# Designing a nanobody against RsfS

Our target is the bacterial ribosomal silencing factor RsfS: MAVTPFELARIAAVAADDKKAKDILVLDLSDQTDVCDYFVICTGDNARMADSIVDEIREKIRKNTGLSPLSTEGREGLKWILVDYGSVVVHVFQPEVRDYYRLERLWEDAPRVDVGLEA

Our starting nanobody, numbered sequentially along the chain: EVQLVESGGGLVQPGGSLTLSCAASGFTLSEYVQAWYRQAPGKKRELVAGVLPNGITGYMDSVKGRFTISRDNAKNSVYLQMNSLRAEDTAVYYCAAFWIEDADTDYWGQGTLVTVSS

Folding the sequences together gives this model.
Amino acid sequence: MAVTPFELARIAAVAADDKKAKDILVLDLSDQTDVCDYFVICTGDNARMADSIVDEIREKIRKNTGLSPLSTEGREGLKWILVDYGSVVVHVFQPEVRDYYRLERLWEDAPRVDVGLEA
Amino acid sequence: EVQLVESGGGLVQPGGSLTLSCAASGFTLSEYVQAWYRQAPGKKRELVAGVLPNGITGYMDSVKGRFTISRDNAKNSVYLQMNSLRAEDTAVYYCAAFWIEDADTDYWGQGTLVTVSS
């Protein structure tokens, strides 16, 4: 069963929301790069929460699609975790790290995608 | 010994081009987030462009379409191709590397001056 990049991004975002991640953003990068289609960016308030968010994302994606990450970076420090699924790249930050680097601003003009997390 | 060394800065006319280079030693650059920042006189240092470990590039709106970041893993280097330069691009440009596994660990070069003047 093939999953679309959008569906993959939505699964990741929903999983993050289920673990109470904050400031969840889904960015459409398909016009910005041909390396991936979406970023999913969110914030975990502390290391334990960030790790729990990553675990839930990986579990939900594995369960629903059978996919495992191509790579995972940042699991040692838990301040910024990058989970690369190819078509979707997930970023989980602690708040001070997200504010310090401001790297999501590099794609600030990418369309924001509504995946149905808010009423 | 960890080192980032920028080169390629100089004086250029408006509309001109420069290529900045940043060579890393003491660590594998491709495992880090690479970014170029710049600081104009009297201004805060600002982000210009970046490349993630997985190769995805991004740009601030002020330089998008004019600047290109690229990475040569075999040379352990990152580059910033700057085209259509404007006076407001005048700044000291810094190469930085951020270690995702410890976000408090970052490395910075000494900077290279770019002056765009008629």

Every structure and binding effect we discuss is a computed prediction, not a measurement.

## Around the target's Trp80

We begin with T57F+I100L, which is predicted to enhance affinity. In the binder's CDR3, Leu100 lies against the target's Glu73, Trp80 and Leu82, as isoleucine did. In CDR2, Phe57 keeps a backbone hydrogen bond to target Trp107, while binder Leu52 now reaches target Leu82. The fit may be snugger, but we can't credit either mutation alone. Both enter the running best.

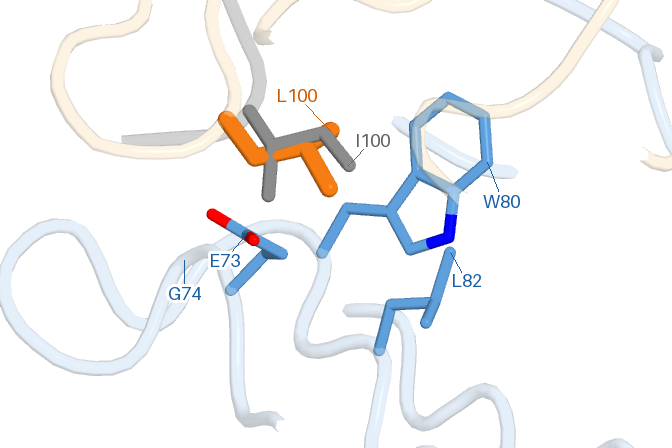
I100L, with the old side chain in gray, the new one in orange, and target Glu73, Trp80 and Leu82 in blue. Here and below, any dashes link polar atoms that lie close in one sampled model; the text counts only contacts that most of the models share.

It is L52M+F98L+L100Q that we consider next, and predicted binding worsens. The binder's Leu98 still meets target Tyr101, but Met52 gives up target Phe39 and Leu82, and Gln100 holds only target Trp80. A flexible methionine and a polar glutamine probably cover this largely hydrophobic patch less well than the leucines.

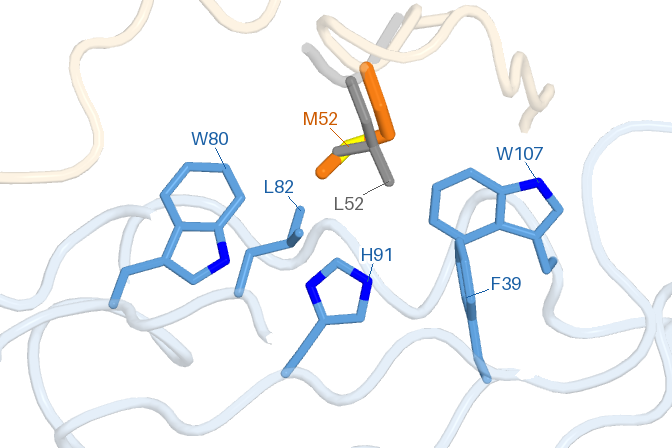
L52M beside target Phe39, Trp80, Leu82 and Trp107.

Our next step, F98I, is a predicted improvement on the running best. The binder's phenylalanine touched target Tyr101; isoleucine touches Trp80 as well, although binder Leu52 loses that tryptophan. The compact, branched side chain seems to sit better between the aromatic rings, and we keep it.

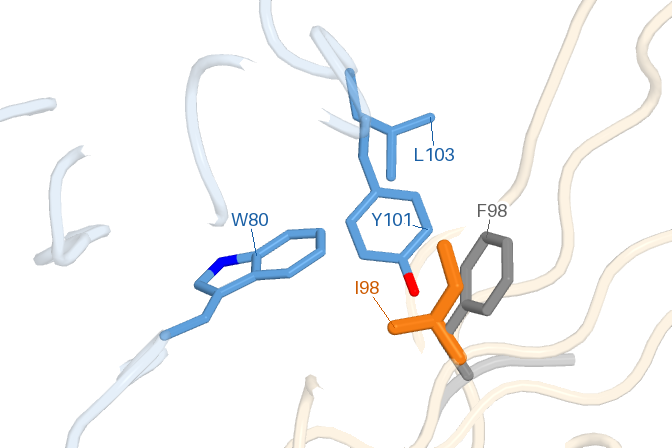
F98I with target Trp80, Tyr101 and Leu103.

Bearing V33F+Y59F+I98L, the binder is expected to bind less strongly. Its Phe33 adds target Leu103 and Leu106 to valine's contact with Trp80, and Phe59 preserves the backbone bond to target Leu106. But binder Leu98 lets go of target Trp80. That loss, or crowding by the ring at 33, may outweigh the extra packing.

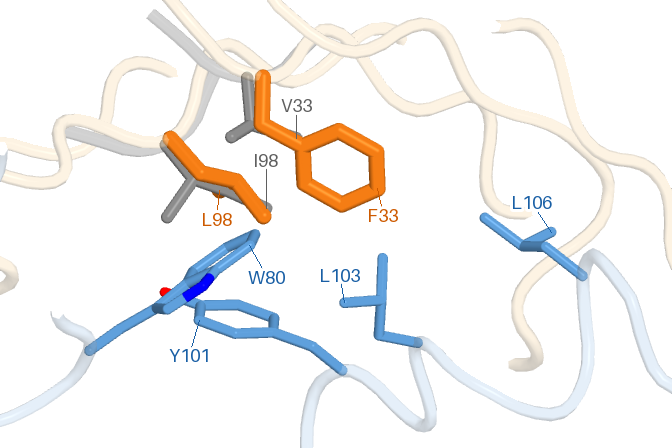
V33F+I98L among target Trp80, Tyr101, Leu103 and Leu106.

The mutant Y59I+I98G+L100D is classed as sharply reducing predicted affinity. It has no reliable bound structure, so we reason from what is removed. Glycine deletes the side chain that met target Trp80 and Tyr101, and aspartate would replace leucine's packing with a negative charge near target Glu73. Either could be costly.

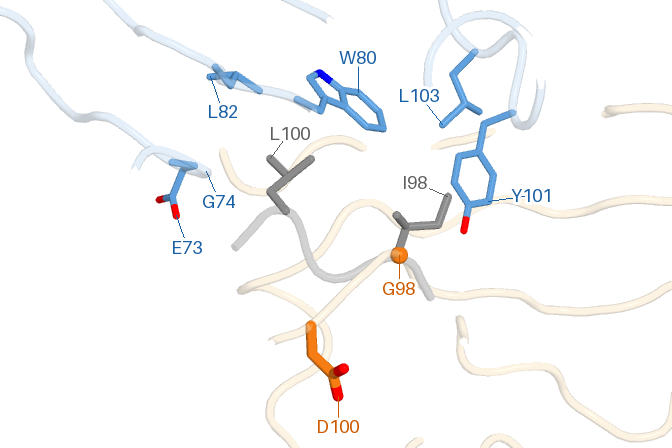
L100D+I98G laid onto the earlier design's pose, near target Glu73, Trp80, Leu82 and Tyr101.

Now it is the turn of G50F+I98Y+A103V, and modelled binding worsens greatly. Again, the binder can't be placed with confidence. Every replacement is larger than the original, so crowding is plausible, perhaps where binder Gly50 grazed target Leu106 or where Ile98 met the target's aromatic rings.

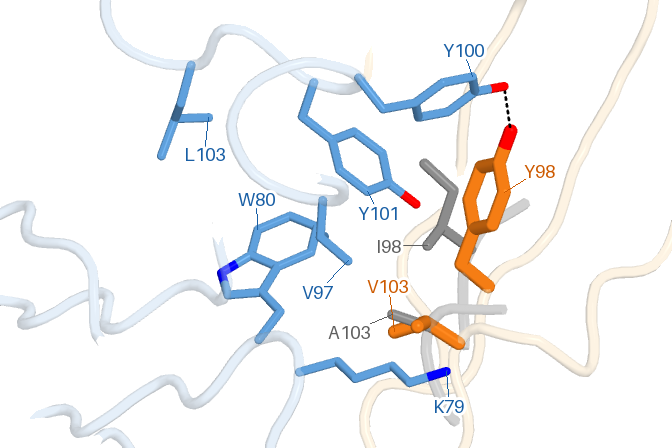
A103V+I98Y with target Trp80, Val97, Tyr100 and Tyr101.

## CDR3 and the target's charged residues

Next comes L100R, a predicted regression from the running best. Arginine forms a salt bridge with target Glu73 and still touches Trp80, but neither it nor binder Leu52 reaches target Leu82. Apparently the charge pair doesn't repay the lost hydrophobic packing.

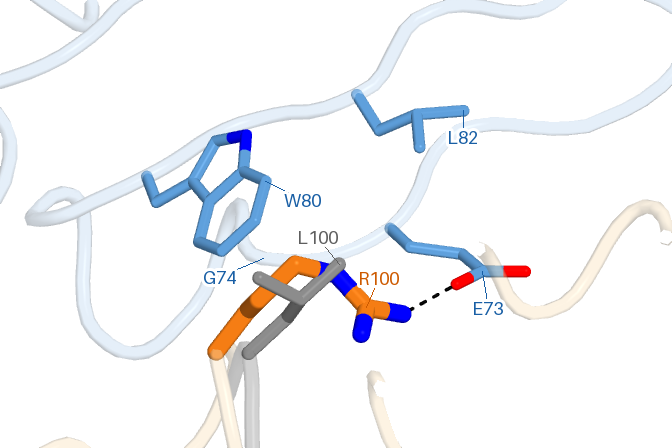
L100R beside target Glu73, Trp80 and Leu82.

With A103W, the binder is predicted to hold its target less strongly. Alanine touched target Val97 and made a backbone hydrogen bond to Tyr101. Tryptophan spreads over target Lys79, Val97 and Tyr101, but that bond disappears, as does the salt bridge from binder Asp104 to target Lys79. The added bulk seems to displace useful polar contacts.

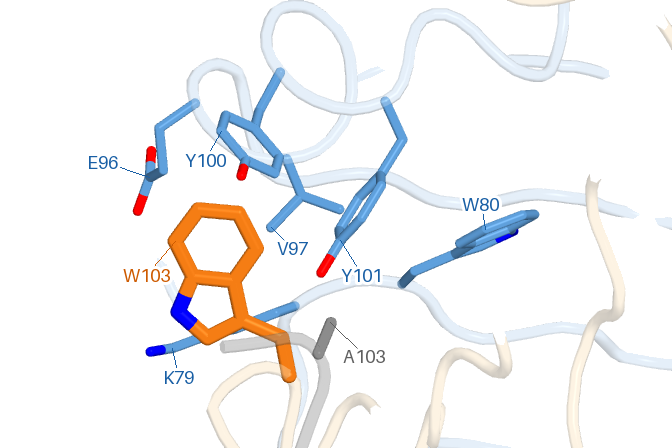
A103W with target Lys79, Val97 and Tyr101.

The prediction for L52T+E101H is reduced affinity. The binder's shorter Thr52 loses target Phe39 and His91. Its Glu101 hydrogen-bonded along the backbone of the target loop from Gly74 to Gly77, whereas histidine engages target Glu73 and Glu76. Relieving the like-charge repulsion there apparently can't offset the combined losses.

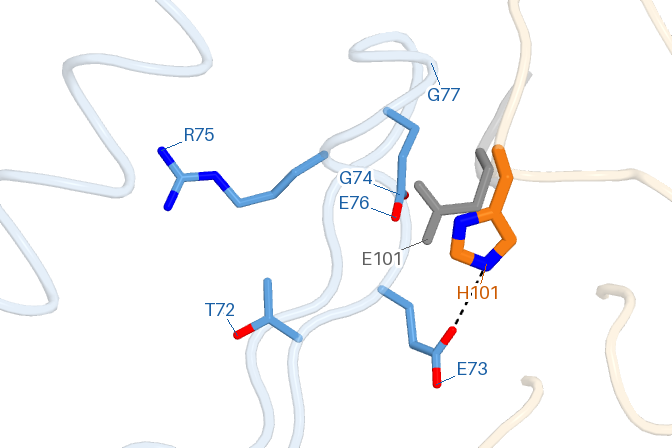
E101H beside the target stretch from Thr72 to Gly77.

For G50A+E101G, computed binding worsens. The binder's Ala50 only brushes target Leu106, as glycine did, while its Met60 loses target Arg105 and Leu106. Binder Gly101 gives up the hydrogen bonds to the loop. These losses probably outweigh a new salt bridge between binder Asp102 and target Lys79.

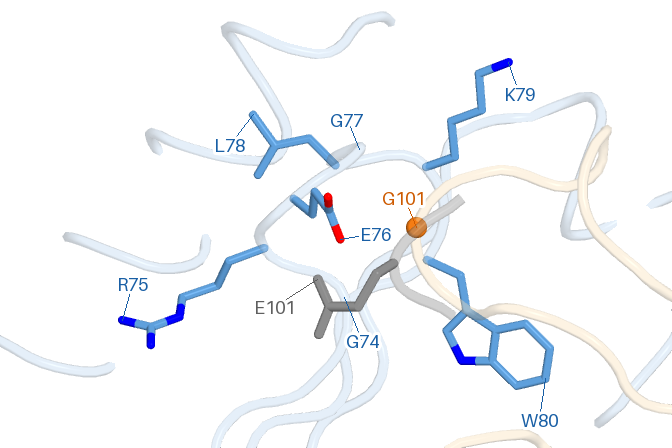
E101G beside the target stretch from Gly74 to Trp80.

## CDR1 and the CDR3 loop

The following step, Q34M, improves on the running best in the prediction. Neither glutamine nor methionine at this CDR1 position touches the target consistently. Binder Glu101 gains a hydrogen bond to the backbone of target Gly77, but direct contacts don't explain the result. We carry Met34 forward.

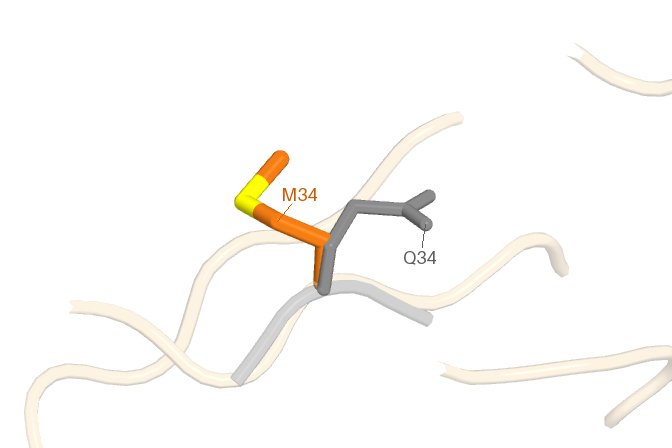
Q34M, with no target residue close enough to be drawn.

Carrying D104W, the binder is expected to bind with about the same strength. It trades aspartate's salt bridge to target Lys79 for tryptophan packing across target Lys79, Glu96, Val97 and Tyr100. The exchange seems roughly even, and the running best keeps Asp104.

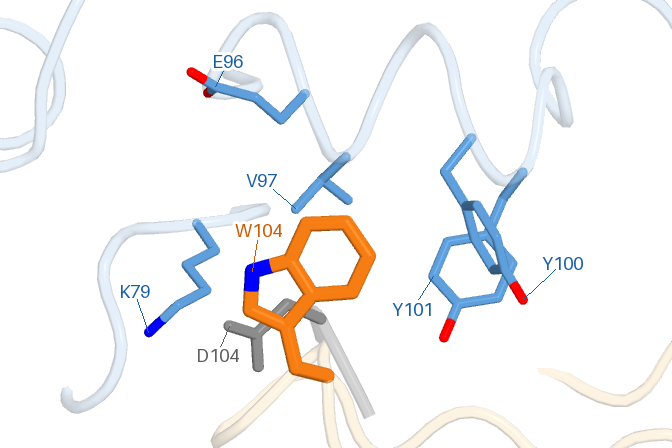
D104W with target Lys79, Glu96, Val97 and Tyr100.

The mutant F57T+E101N is modelled as affinity-reducing. Restoring the binder's Thr57 preserves the backbone bond to target Trp107. Asparagine removes the like charge near target Glu73 and still bonds to the loop, though no longer to the backbone of Glu76. This step can't tell us which mutation carries the cost.

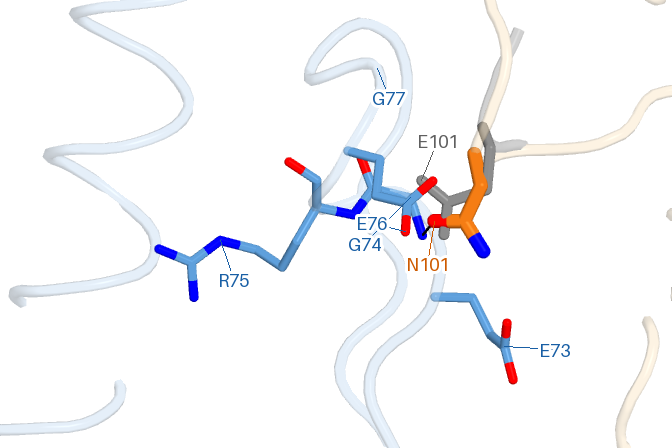
E101N beside target Glu73, Gly74, Arg75, Glu76 and Gly77.

It is L100A that we examine now, and predicted binding becomes far worse. Leucine rested against target Glu73, Trp80 and Leu82; alanine scarcely reaches Glu73 and Trp80 and misses Leu82. As a lone mutation, this is good evidence that the packing at binder position 100 matters.

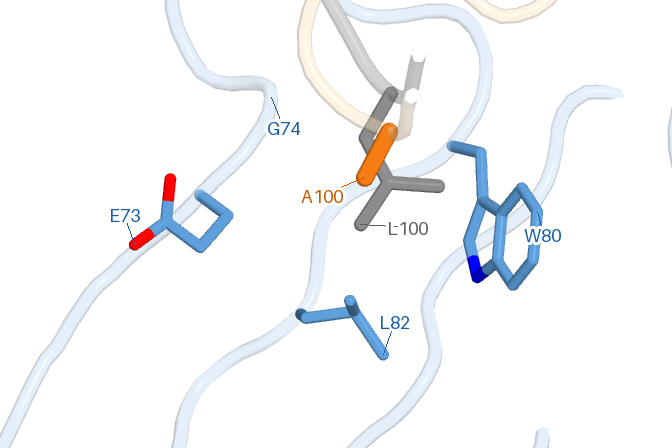
L100A with target Glu73, Trp80 and Leu82.

## CDR2, CDR3 and the target's loops

Then we have G58T, a large predicted regression from the running best. Glycine only skimmed target Leu106 and Trp107, and threonine presses against both. Meanwhile, binder Leu52 loses target His91 and Trp107, and binder Ile56 loses target Cys36. The new side chain may act as a wedge, lifting its neighbours away.

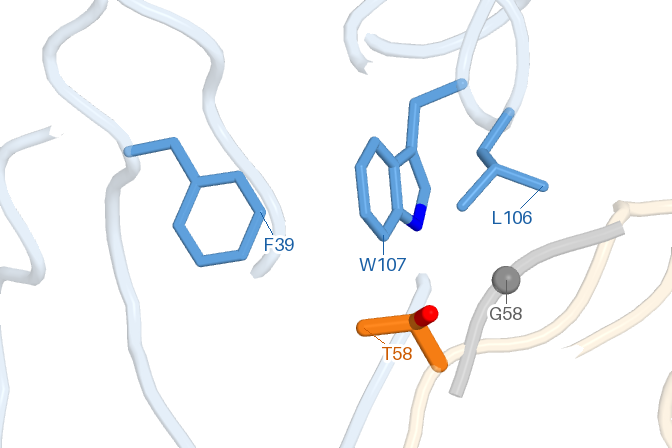
G58T near target Phe39, Leu106 and Trp107.

Bearing G50R, the binder is predicted to bind far less strongly. No dependable bound arrangement emerges. Glycine lay just at the edge of target Leu106, and the variants with alanine, phenylalanine and now arginine here all fall behind. That suggests little spare room, though only arginine is tested alone.

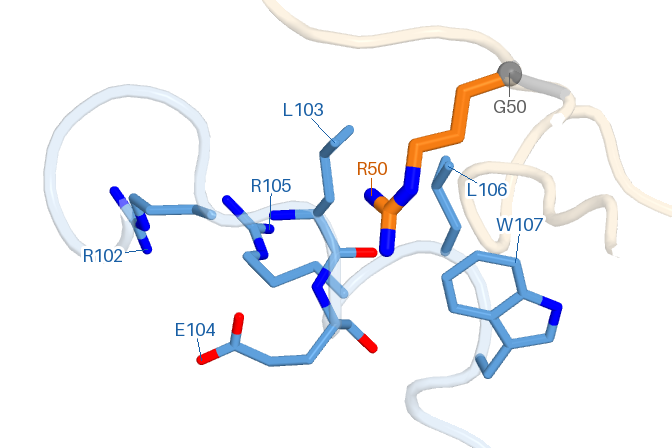
G50R laid onto the earlier design's pose, beside the target stretch from Arg102 to Trp107.

The mutant P53I+E101N+D106T is classed as enhancing predicted affinity. The binder's Ile53 rests on target Glu73, where proline only grazed Leu82. Its Asn101 bonds to the backbone of target Gly74, Arg75 and Glu76 without glutamate's charge, and at binder position 106 the hydrogen bond moves from target Tyr100 to Tyr101. Shedding negative charge may suit this acidic target, but E101N also appeared in a losing pair, so its own contribution stays uncertain. All three mutations join the running best.

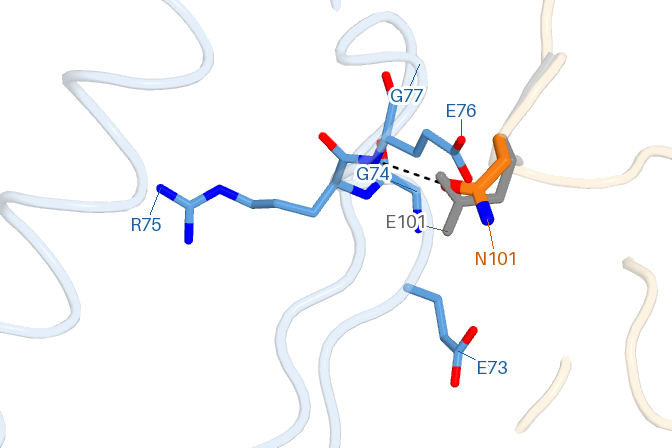
E101N with the target stretch from Glu73 to Gly77.

When we turn to L100V, computed binding worsens sharply. Valine keeps target Glu73 and Trp80 but falls short of Leu82, and binder Asn101 loses its bonds to the backbone of target Arg75 and Glu76. So this position seems to need reach as well as hydrophobicity.

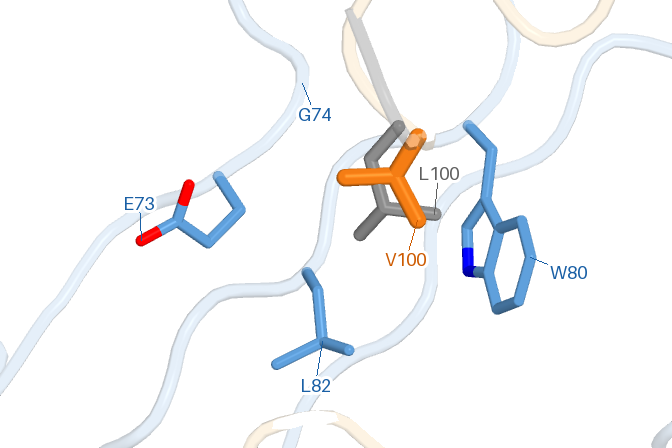
L100V beside target Glu73, Trp80 and Leu82.

The step G58M+A103M is predicted to fall far below the running best. Both methionines add packing: Met58 on target Leu106 and Trp107, and Met103 on target Lys79, Val97 and Tyr101. Yet binder Phe57 and Tyr59 lose their backbone bonds to target Trp107 and Leu106. Given G58T, we suspect the bulk at 58, although Met103 may contribute.

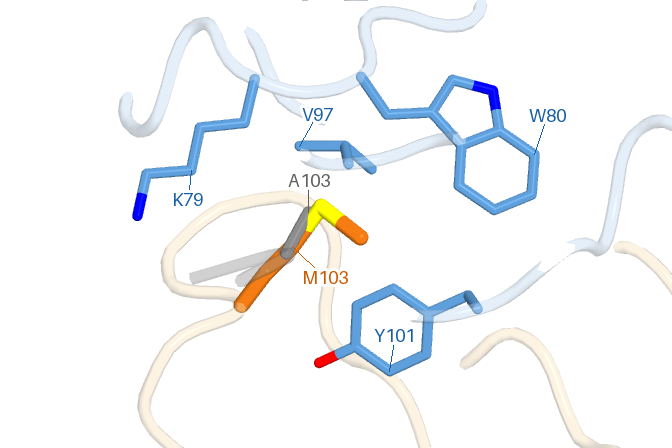
A103M with target Lys79, Trp80, Val97 and Tyr101.

## The whole interface

The overall best design carries Q34M+P53I+T57F+F98I+I100L+E101N+D106T and is predicted to bind far better than the start, with a confidently modelled interface.

Here is its sequence: EVQLVESGGGLVQPGGSLTLSCAASGFTLSEYVMAWYRQAPGKKRELVAGVLINGIFGYMDSVKGRFTISRDNAKNSVYLQMNSLRAEDTAVYYCAAIWLNDADTTYWGQGTLVTVSS

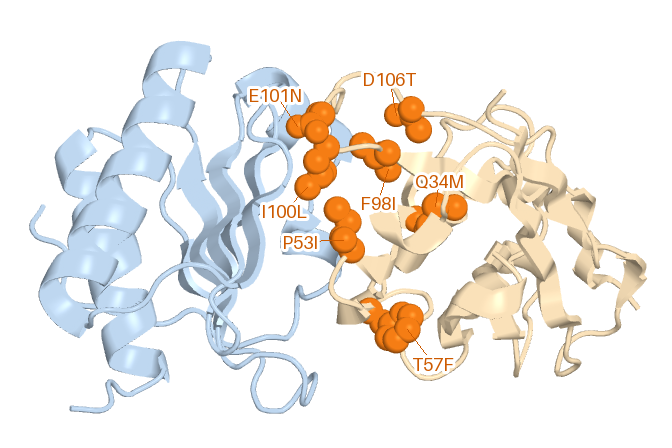
The final complex, with the target in pale blue, the binder in pale orange, and side chains that differ from the start as orange spheres.

So what does RsfS want from a binder? The predictions favor medium-sized aliphatic side chains around its Trp80: leucine at binder position 100, long enough to reach target Leu82, and isoleucine at 98, touching target Trp80 and Tyr101. They favor keeping binder Leu52 and Ile56 against target Phe39 and Trp107, with the backbone at 57 and 59 bonded to target Trp107 and Leu106. Methionine at binder position 34 also helps, apparently indirectly.

Among the polar contacts, the favored designs have a side chain at binder position 101, asparagine or glutamate, that bonds to the backbone of the target's Gly74 loop. They keep a small alanine at 103, while 104 accepts either aspartate's salt bridge or tryptophan's packing. Binder Ile53 and Thr106 are supported only in combination with Asn101, and Phe57 is never tested alone.

The predictions argue against shortening binder Leu100, making it polar or charged, or replacing the binder's glycines at 50 and 58. Above all, they discourage bulk that gains contacts of its own while costing its neighbours their packing and hydrogen bonds.